A lone arginine, set between a serine and a threonine on a β-strand, marked the binding site on the target, a cupin type-2 domain-containing protein from Thermanaerothrix. The binder was a 77-residue minibinder. All structures and effects on binding described here were computed, not measured.

Target sequence: MMDKPYILFENLTSLTPTVPANSILSRTLLQHPRLKVTLFAFGAGQELSEHTASMPAVIHILEGECDLRLGKDVYTLRDGAWVFMEAHTPHALLAHTDLRMLLLMLPE

Starting binder sequence: GIEDYSIYIPDGSPPYADVVIEIEDEEDVEKIQKFAKKLPVVKDVIINEDDGKYELHVWVKDKKEFIKKVEEFAKEN

This is the structural model for those sequences.
Amino acid sequence: MMDKPYILFENLTSLTPTVPANSILSRTLLQHPRLKVTLFAFGAGQELSEHTASMPAVIHILEGECDLRLGKDVYTLRDGAWVFMEAHTPHALLAHTDLRMLLLMLPE
Amino acid sequence: GIEDYSIYIPDGSPPYADVVIEIEDEEDVEKIQKFAKKLPVVKDVIINEDDGKYELHVWVKDKKEFIKKVEEFAKEN
Repeated sequence: MMDKPYILFENLTSLTPTVPANSILSRTLLQHPRLKVTLFAFGAGQELSEHTASMPAVIHILEGECDLRLGKDVYTLRDGAWVFMEAHTPHALLAHTDLRMLLLMLPE
Repeated sequence: GIEDYSIYIPDGSPPYADVVIEIEDEEDVEKIQKFAKKLPVVKDVIINEDDGKYELHVWVKDKKEFIKKVEEFAKEN
């Protein structure tokens, strides 16, 4: 019998209080059959090359500034930005500052 | 050398990387990450932490070449 039918994070950015220089750190927050949640911390200047994911995903910028490429389009995003991508959407990211972002993946 | 690690190739589900390296000892995470970032075959490296367990998630141009280089590095260090 489960203790609670929910999982609560009162403050996401506090879970990565130090952003490592010259690195990208991720922390798995939830692995549920219907939802995977990963918290990312990018050091300023770090990037993820263009790739695709096999499932739909949400990118939510919690803190910082980045360029996010979505297909042929490039957007400069800051705190509060929220992006839904269908499966197989090409994307790439370049952090301009130390960056914290949330990735939600929607497994079938 | 670095002994407590394992390497696998994910099948396209999470994790979505080309190669994953599970690393038991926290001090070895930085060593392997710094080595991997220097390799021309490597496109991206993420350090993943889940409940005190560490993985490197790596995107590469050639999986076989990368795995061989990591295994050689681990023997030497």

In the starting model, the binder's third strand paired with the target strand running from Ile24 to Thr28. Binder Ile46 lay against target Ile24, Phe40 and Leu48, and binder Asp44 hydrogen-bonded to target Ser49. Each variant was made from the best design so far and compared with it.

The first variant changed lysine 37 to methionine and glutamate 49 to lysine. Lys37, in the first helix, had hydrogen-bonded to target Gln46 and the Asn22 backbone. Glu49, in the third strand, had paired with the backbone of target Ser26 and Thr28 and formed a salt bridge with Arg27. With these edits, predicted affinity fell sharply. Met37 made no lasting contact, and Lys49 kept only the Ser26 pairing. Repulsion from Arg27 may have added to the cost of the lost hydrogen bonds.

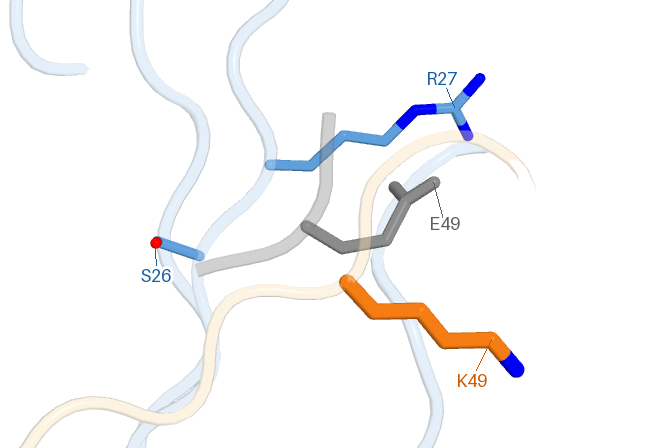
Glutamate 49 to lysine near target Ser26 and Arg27, with the old side chain gray, the new one orange and target residues blue. Throughout, dashed lines are the polar contacts of just the one model drawn; some don't hold up in repeat predictions, and the text doesn't count them.

The next variant changed the same two polar contact residues, lysine 37 to phenylalanine and glutamate 49 to serine. The pair made for a worse predicted binder. Phe37 rested against target Asn22 without hydrogen bonding, and Ser49 kept the strand pairing but not the salt bridge. Either loss could have been responsible.

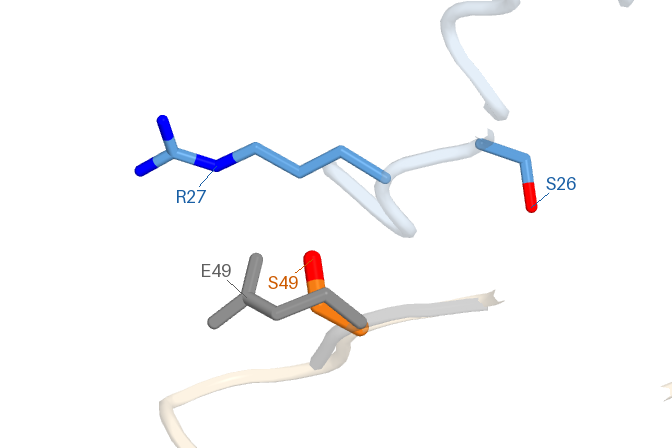
Glutamate 49 to serine, beside target Ser26 and Arg27.

Glutamate 49 to leucine, again replacing the partner of target Arg27, came with phenylalanine 66 to tyrosine, at a second-helix position away from the interface. Predicted affinity improved, and this became the best design so far. Leu49 paired with target Ser26, Tyr66 stayed clear of the target, and binder Lys37 lost its bond to Gln46. A binder loop also settled in: Ser13 met target His51, Pro14 formed a backbone hydrogen bond with Thr52, and Tyr16 met Ser49. These loop contacts may explain the gain, which could not be assigned to either edit. The salt bridge was evidently dispensable.

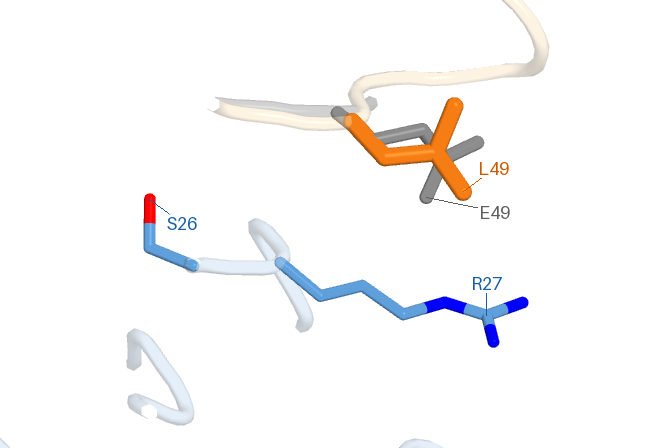
Glutamate 49 to leucine, beside target Ser26 and Arg27.

Proline 15 to leucine was combined with lysine 37 to arginine. Pro15, in the loop, had grazed target Glu50 and His51, while Lys37 still bonded to the Asn22 backbone. Computed binding was greatly weakened. Leu15 made fuller contact with Glu50 and His51, but Arg37 only brushed Asn22 and Ser23, and the loop's bond to Thr52 disappeared. The extra contact apparently did not offset the lost hydrogen bonds.

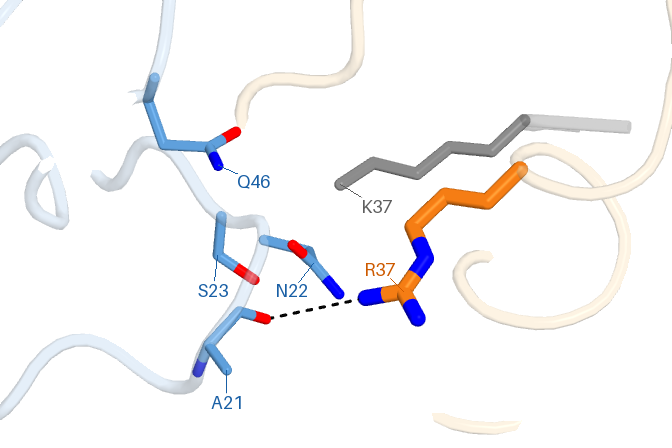
Lysine 37 to arginine, with target Ala21, Asn22, Ser23 and Gln46.

Tryptophan 59 to phenylalanine altered a fourth-strand residue that had lain against target Leu48 and His51. According to the model, it likely diminished binding. Phe59 no longer held against the target, and all the newly acquired loop contacts were lost. The larger indole ring probably both reached the target and supported the loop.

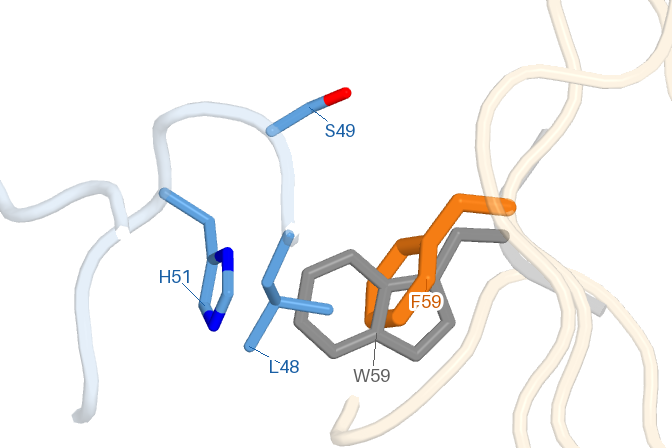
Tryptophan 59 to phenylalanine, with target Leu48, Ser49 and His51.

Glutamine 33 to leucine, in the first helix, accompanied asparagine 48 to histidine, in the third strand. The original residues had hydrogen-bonded to target Ser23 and Ser26, respectively. Predicted affinity dropped. His48 bonded to Ser26 and Thr28 and leaned on Arg27, but Leu33 could not hydrogen-bond to Ser23, and the loop contacts of binder residues 13, 14 and 16 vanished. Those losses may have outweighed the gains along the strand.

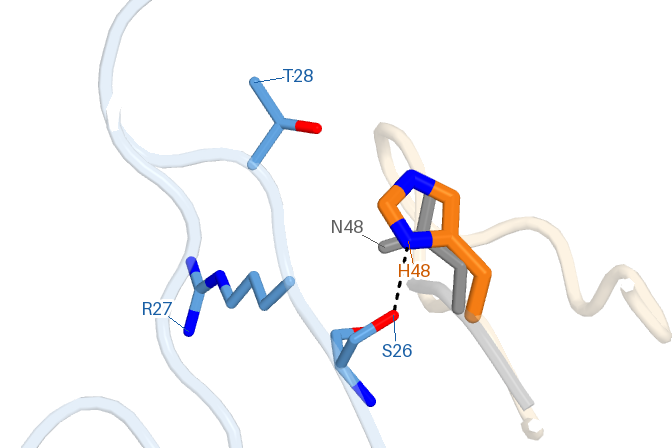
Asparagine 48 to histidine, with target Ser26, Arg27 and Thr28.

Lysine 37 to tyrosine was paired with isoleucine 46 to leucine. Lys37 had bonded to the target Asn22 backbone, and Ile46 had sat against Ile24, Phe40 and Leu48. The result was a much worse binder in the prediction. Tyr37 scarcely reached Asn22, and Leu46 lost Phe40. Isoleucine's branching may suit this hydrophobic patch better, although the edits were not separated.

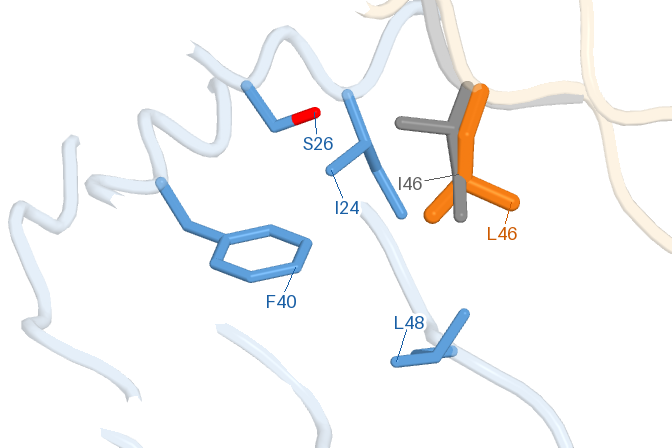
Isoleucine 46 to leucine, among target Ile24, Ser26, Phe40 and Leu48.

Glutamate 30 to arginine changed a first-helix residue that had no persistent contact with the target. Modelled affinity improved, and the edit was carried forward. Arg30 hydrogen-bonded to target Ser23, and binder Asn48 gained a bond to the Arg27 backbone. Arginine's length and hydrogen-bond donors probably bridged a gap that glutamate could not.

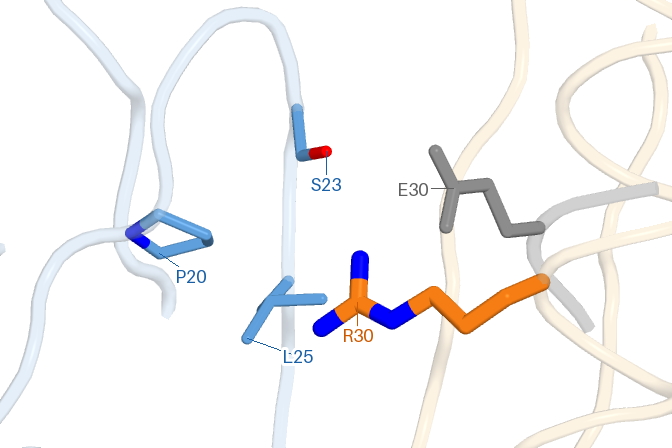
Glutamate 30 to arginine, with target Pro20, Ser23 and Leu25.

Isoleucine 47 to tyrosine replaced a third-strand residue that had paired with the backbone of target Ile24 and Ser26 and pressed against Leu25. Predicted binding was far weaker. The model could not place the binder reliably, so new contacts could not be read. The aromatic ring may have been too bulky for the strand junction.

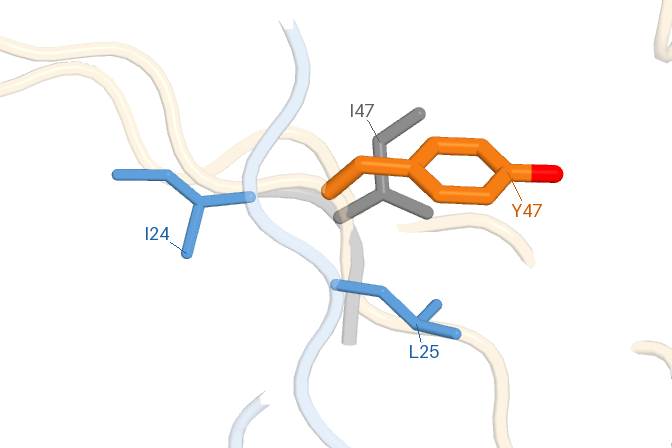
Isoleucine 47 to tyrosine, beside target Ile24 and Leu25.

Serine 13 to aspartate came with lysine 34 to aspartate. Ser13 had touched target His51, whereas Lys34, in the first helix, had no regular partner. The model indicated that binding was likely much diminished. Asp13 only skimmed target Ser54, Asp34 remained out of contact, and the binder lost its loop bond to Thr52 and the contacts of Tyr16 and Lys43 with target Ser49. A charge at position 13 may have displaced the loop.

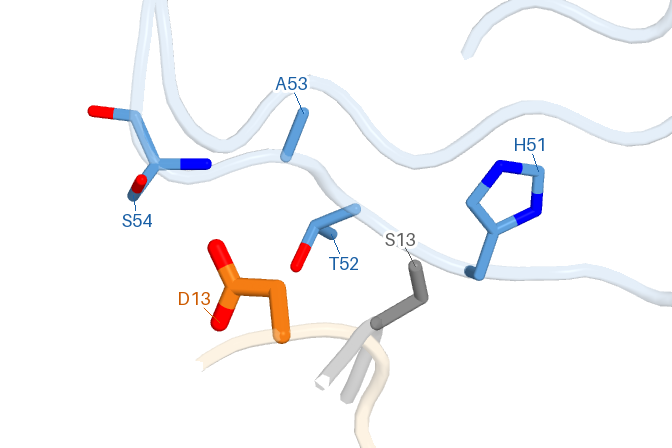
Serine 13 to aspartate, with target His51, Thr52, Ala53 and Ser54.

Valine 29 to alanine was combined with asparagine 48 to glutamine. Val29, in the first helix, lay outside the interface, while Asn48 had hydrogen-bonded to target Ser26, Thr28 and the backbone of Arg27 and Thr28. Computed affinity fell steeply. Gln48 kept only a bond to Thr28, and the loop exchanged its partners for target Ser54 and Met105. The longer amide probably fitted the polar network poorly, though Ala29 could also have loosened the binder's fold.

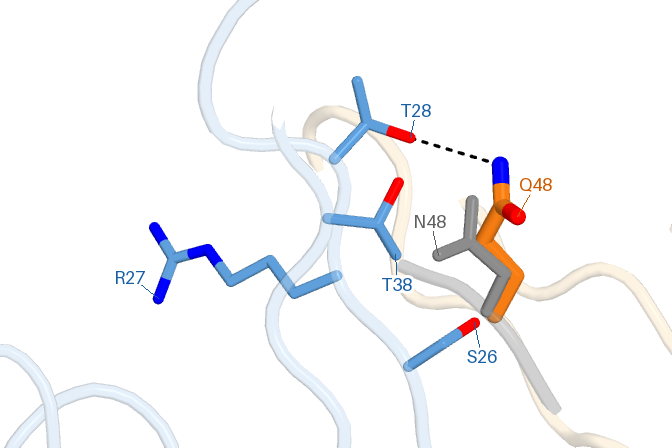
Asparagine 48 to glutamine, with target Ser26, Arg27, Thr28 and Thr38.

Lysine 43 to isoleucine changed a third-strand residue that had rested against target Ser49. It made for a poorer predicted binder. Ile43 hardly reached Ser49, and the loop lost its hold on target Ser49, His51 and Thr52. A long, flexible side chain seemed to suit this polar edge better.

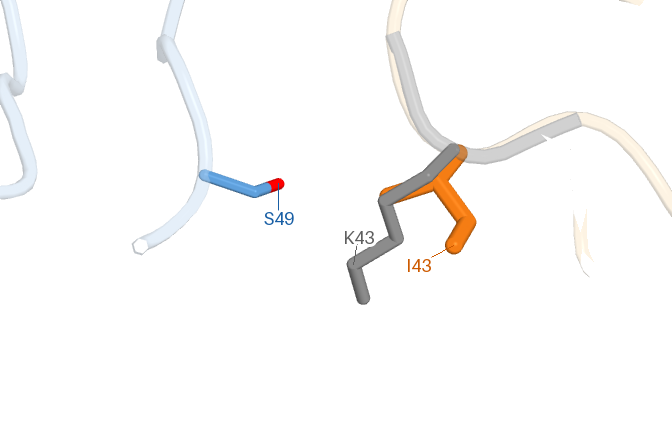
Lysine 43 to isoleucine, beside target Ser49.

Proline 14 to histidine replaced the loop residue whose backbone bonded to target Thr52. Predicted affinity was compromised. His14 found no stable partner, binder Lys43 left target Ser49, and binder Asn48 lost its bond to Arg27. Proline's rigidity had probably kept its carbonyl aimed at Thr52.

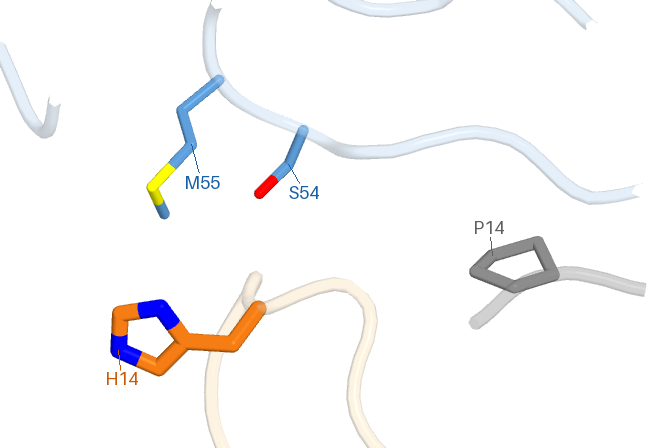
Proline 14 to histidine near target Ser54 and Met55, with the old binder overlaid on the new pose.

Serine 13 to aspartate was next paired with glutamine 33 to asparagine, replacing residues that had touched target His51 and hydrogen-bonded to Ser23, respectively. Modelled binding weakened greatly. Asn33 appeared too short to keep the bond, and the loop again moved from Thr52 toward Ser54. Binder Lys37 regained target Gln46, evidently without compensating.

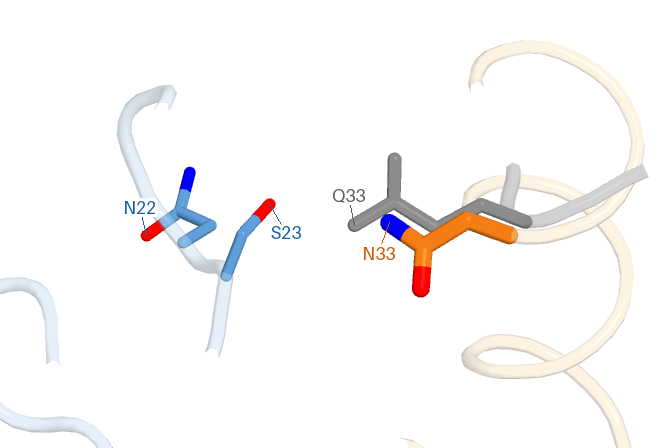
Glutamine 33 to asparagine, beside target Asn22 and Ser23.

Serine 13 to aspartate was also combined with asparagine 48 to glutamine, altering the contact with target His51 and the network along Ser26 to Thr28. The model suggested that this likely reduced binding. Gln48 bonded only to Ser26, and binder Pro14 slid to target Ala53 and Ser54. The loop lost the same contacts in every Asp13 variant, which implicated that edit, although it was never tested alone.

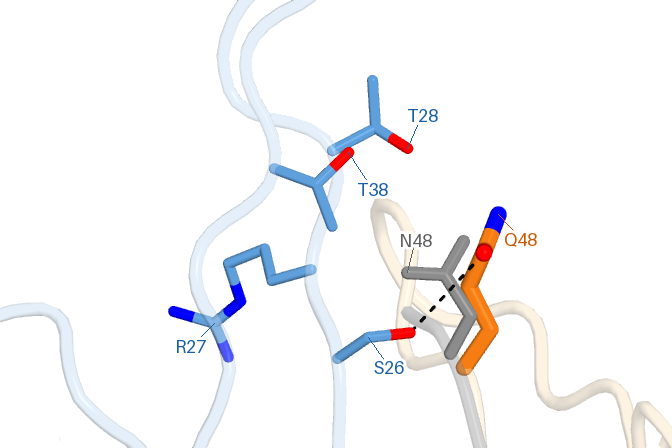
Asparagine 48 to glutamine in the Asp13 variant, with target Ser26, Arg27, Thr28 and Thr38.

Isoleucine 47 to leucine exchanged isomers at the residue that paired with target Ile24 and Ser26 and contacted Leu25. Predicted affinity fell sharply. Leu47 kept all these contacts, so they did not explain the result, but the binder shifted and its loop came away from target Ser49, His51 and Thr52. Since tyrosine also fared badly, isoleucine's β-branched shape may have been needed to position the strand.

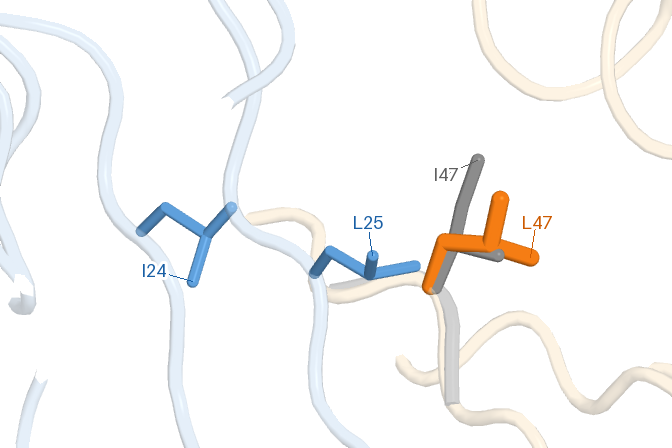
Isoleucine 47 to leucine, beside target Ile24 and Leu25.

The best design overall carried glutamate 30 to arginine, glutamate 49 to leucine and phenylalanine 66 to tyrosine. It was predicted to bind better than the starting design, and its interface was modelled with confidence.

Final binder sequence: GIEDYSIYIPDGSPPYADVVIEIEDEEDVRKIQKFAKKLPVVKDVIINLDDGKYELHVWVKDKKEYIKKVEEFAKEN

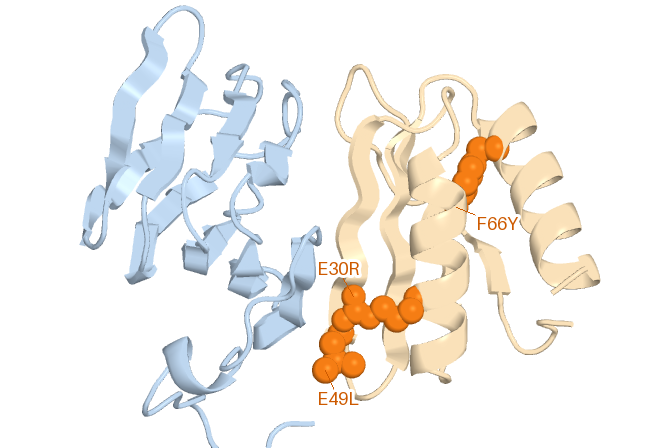
The final complex, with the target pale blue, the binder pale orange and the side chains that differ from the start as orange spheres.

The predictions favored a binder strand paired with target Ile24 to Thr28, with isoleucine at binder positions 46 and 47 for the hydrophobic contacts and a short amide at 48 for the hydrogen bonds. Position 49 accepted leucine and needed no salt bridge to target Arg27. From the helix, long polar side chains at binder positions 30, 33 and 37 served target Asn22 and Ser23. The stretch from target Leu48 to Thr52 was best held by binder Ser13, Pro14, Tyr16, Lys43, Trp59 and the untested Asp44. The predictions argued against replacing either isoleucine, even with leucine, shrinking Trp59 or replacing Pro14 or Lys43. On the less direct evidence of paired edits, they also disfavored replacing Lys37 or putting aspartate at position 13.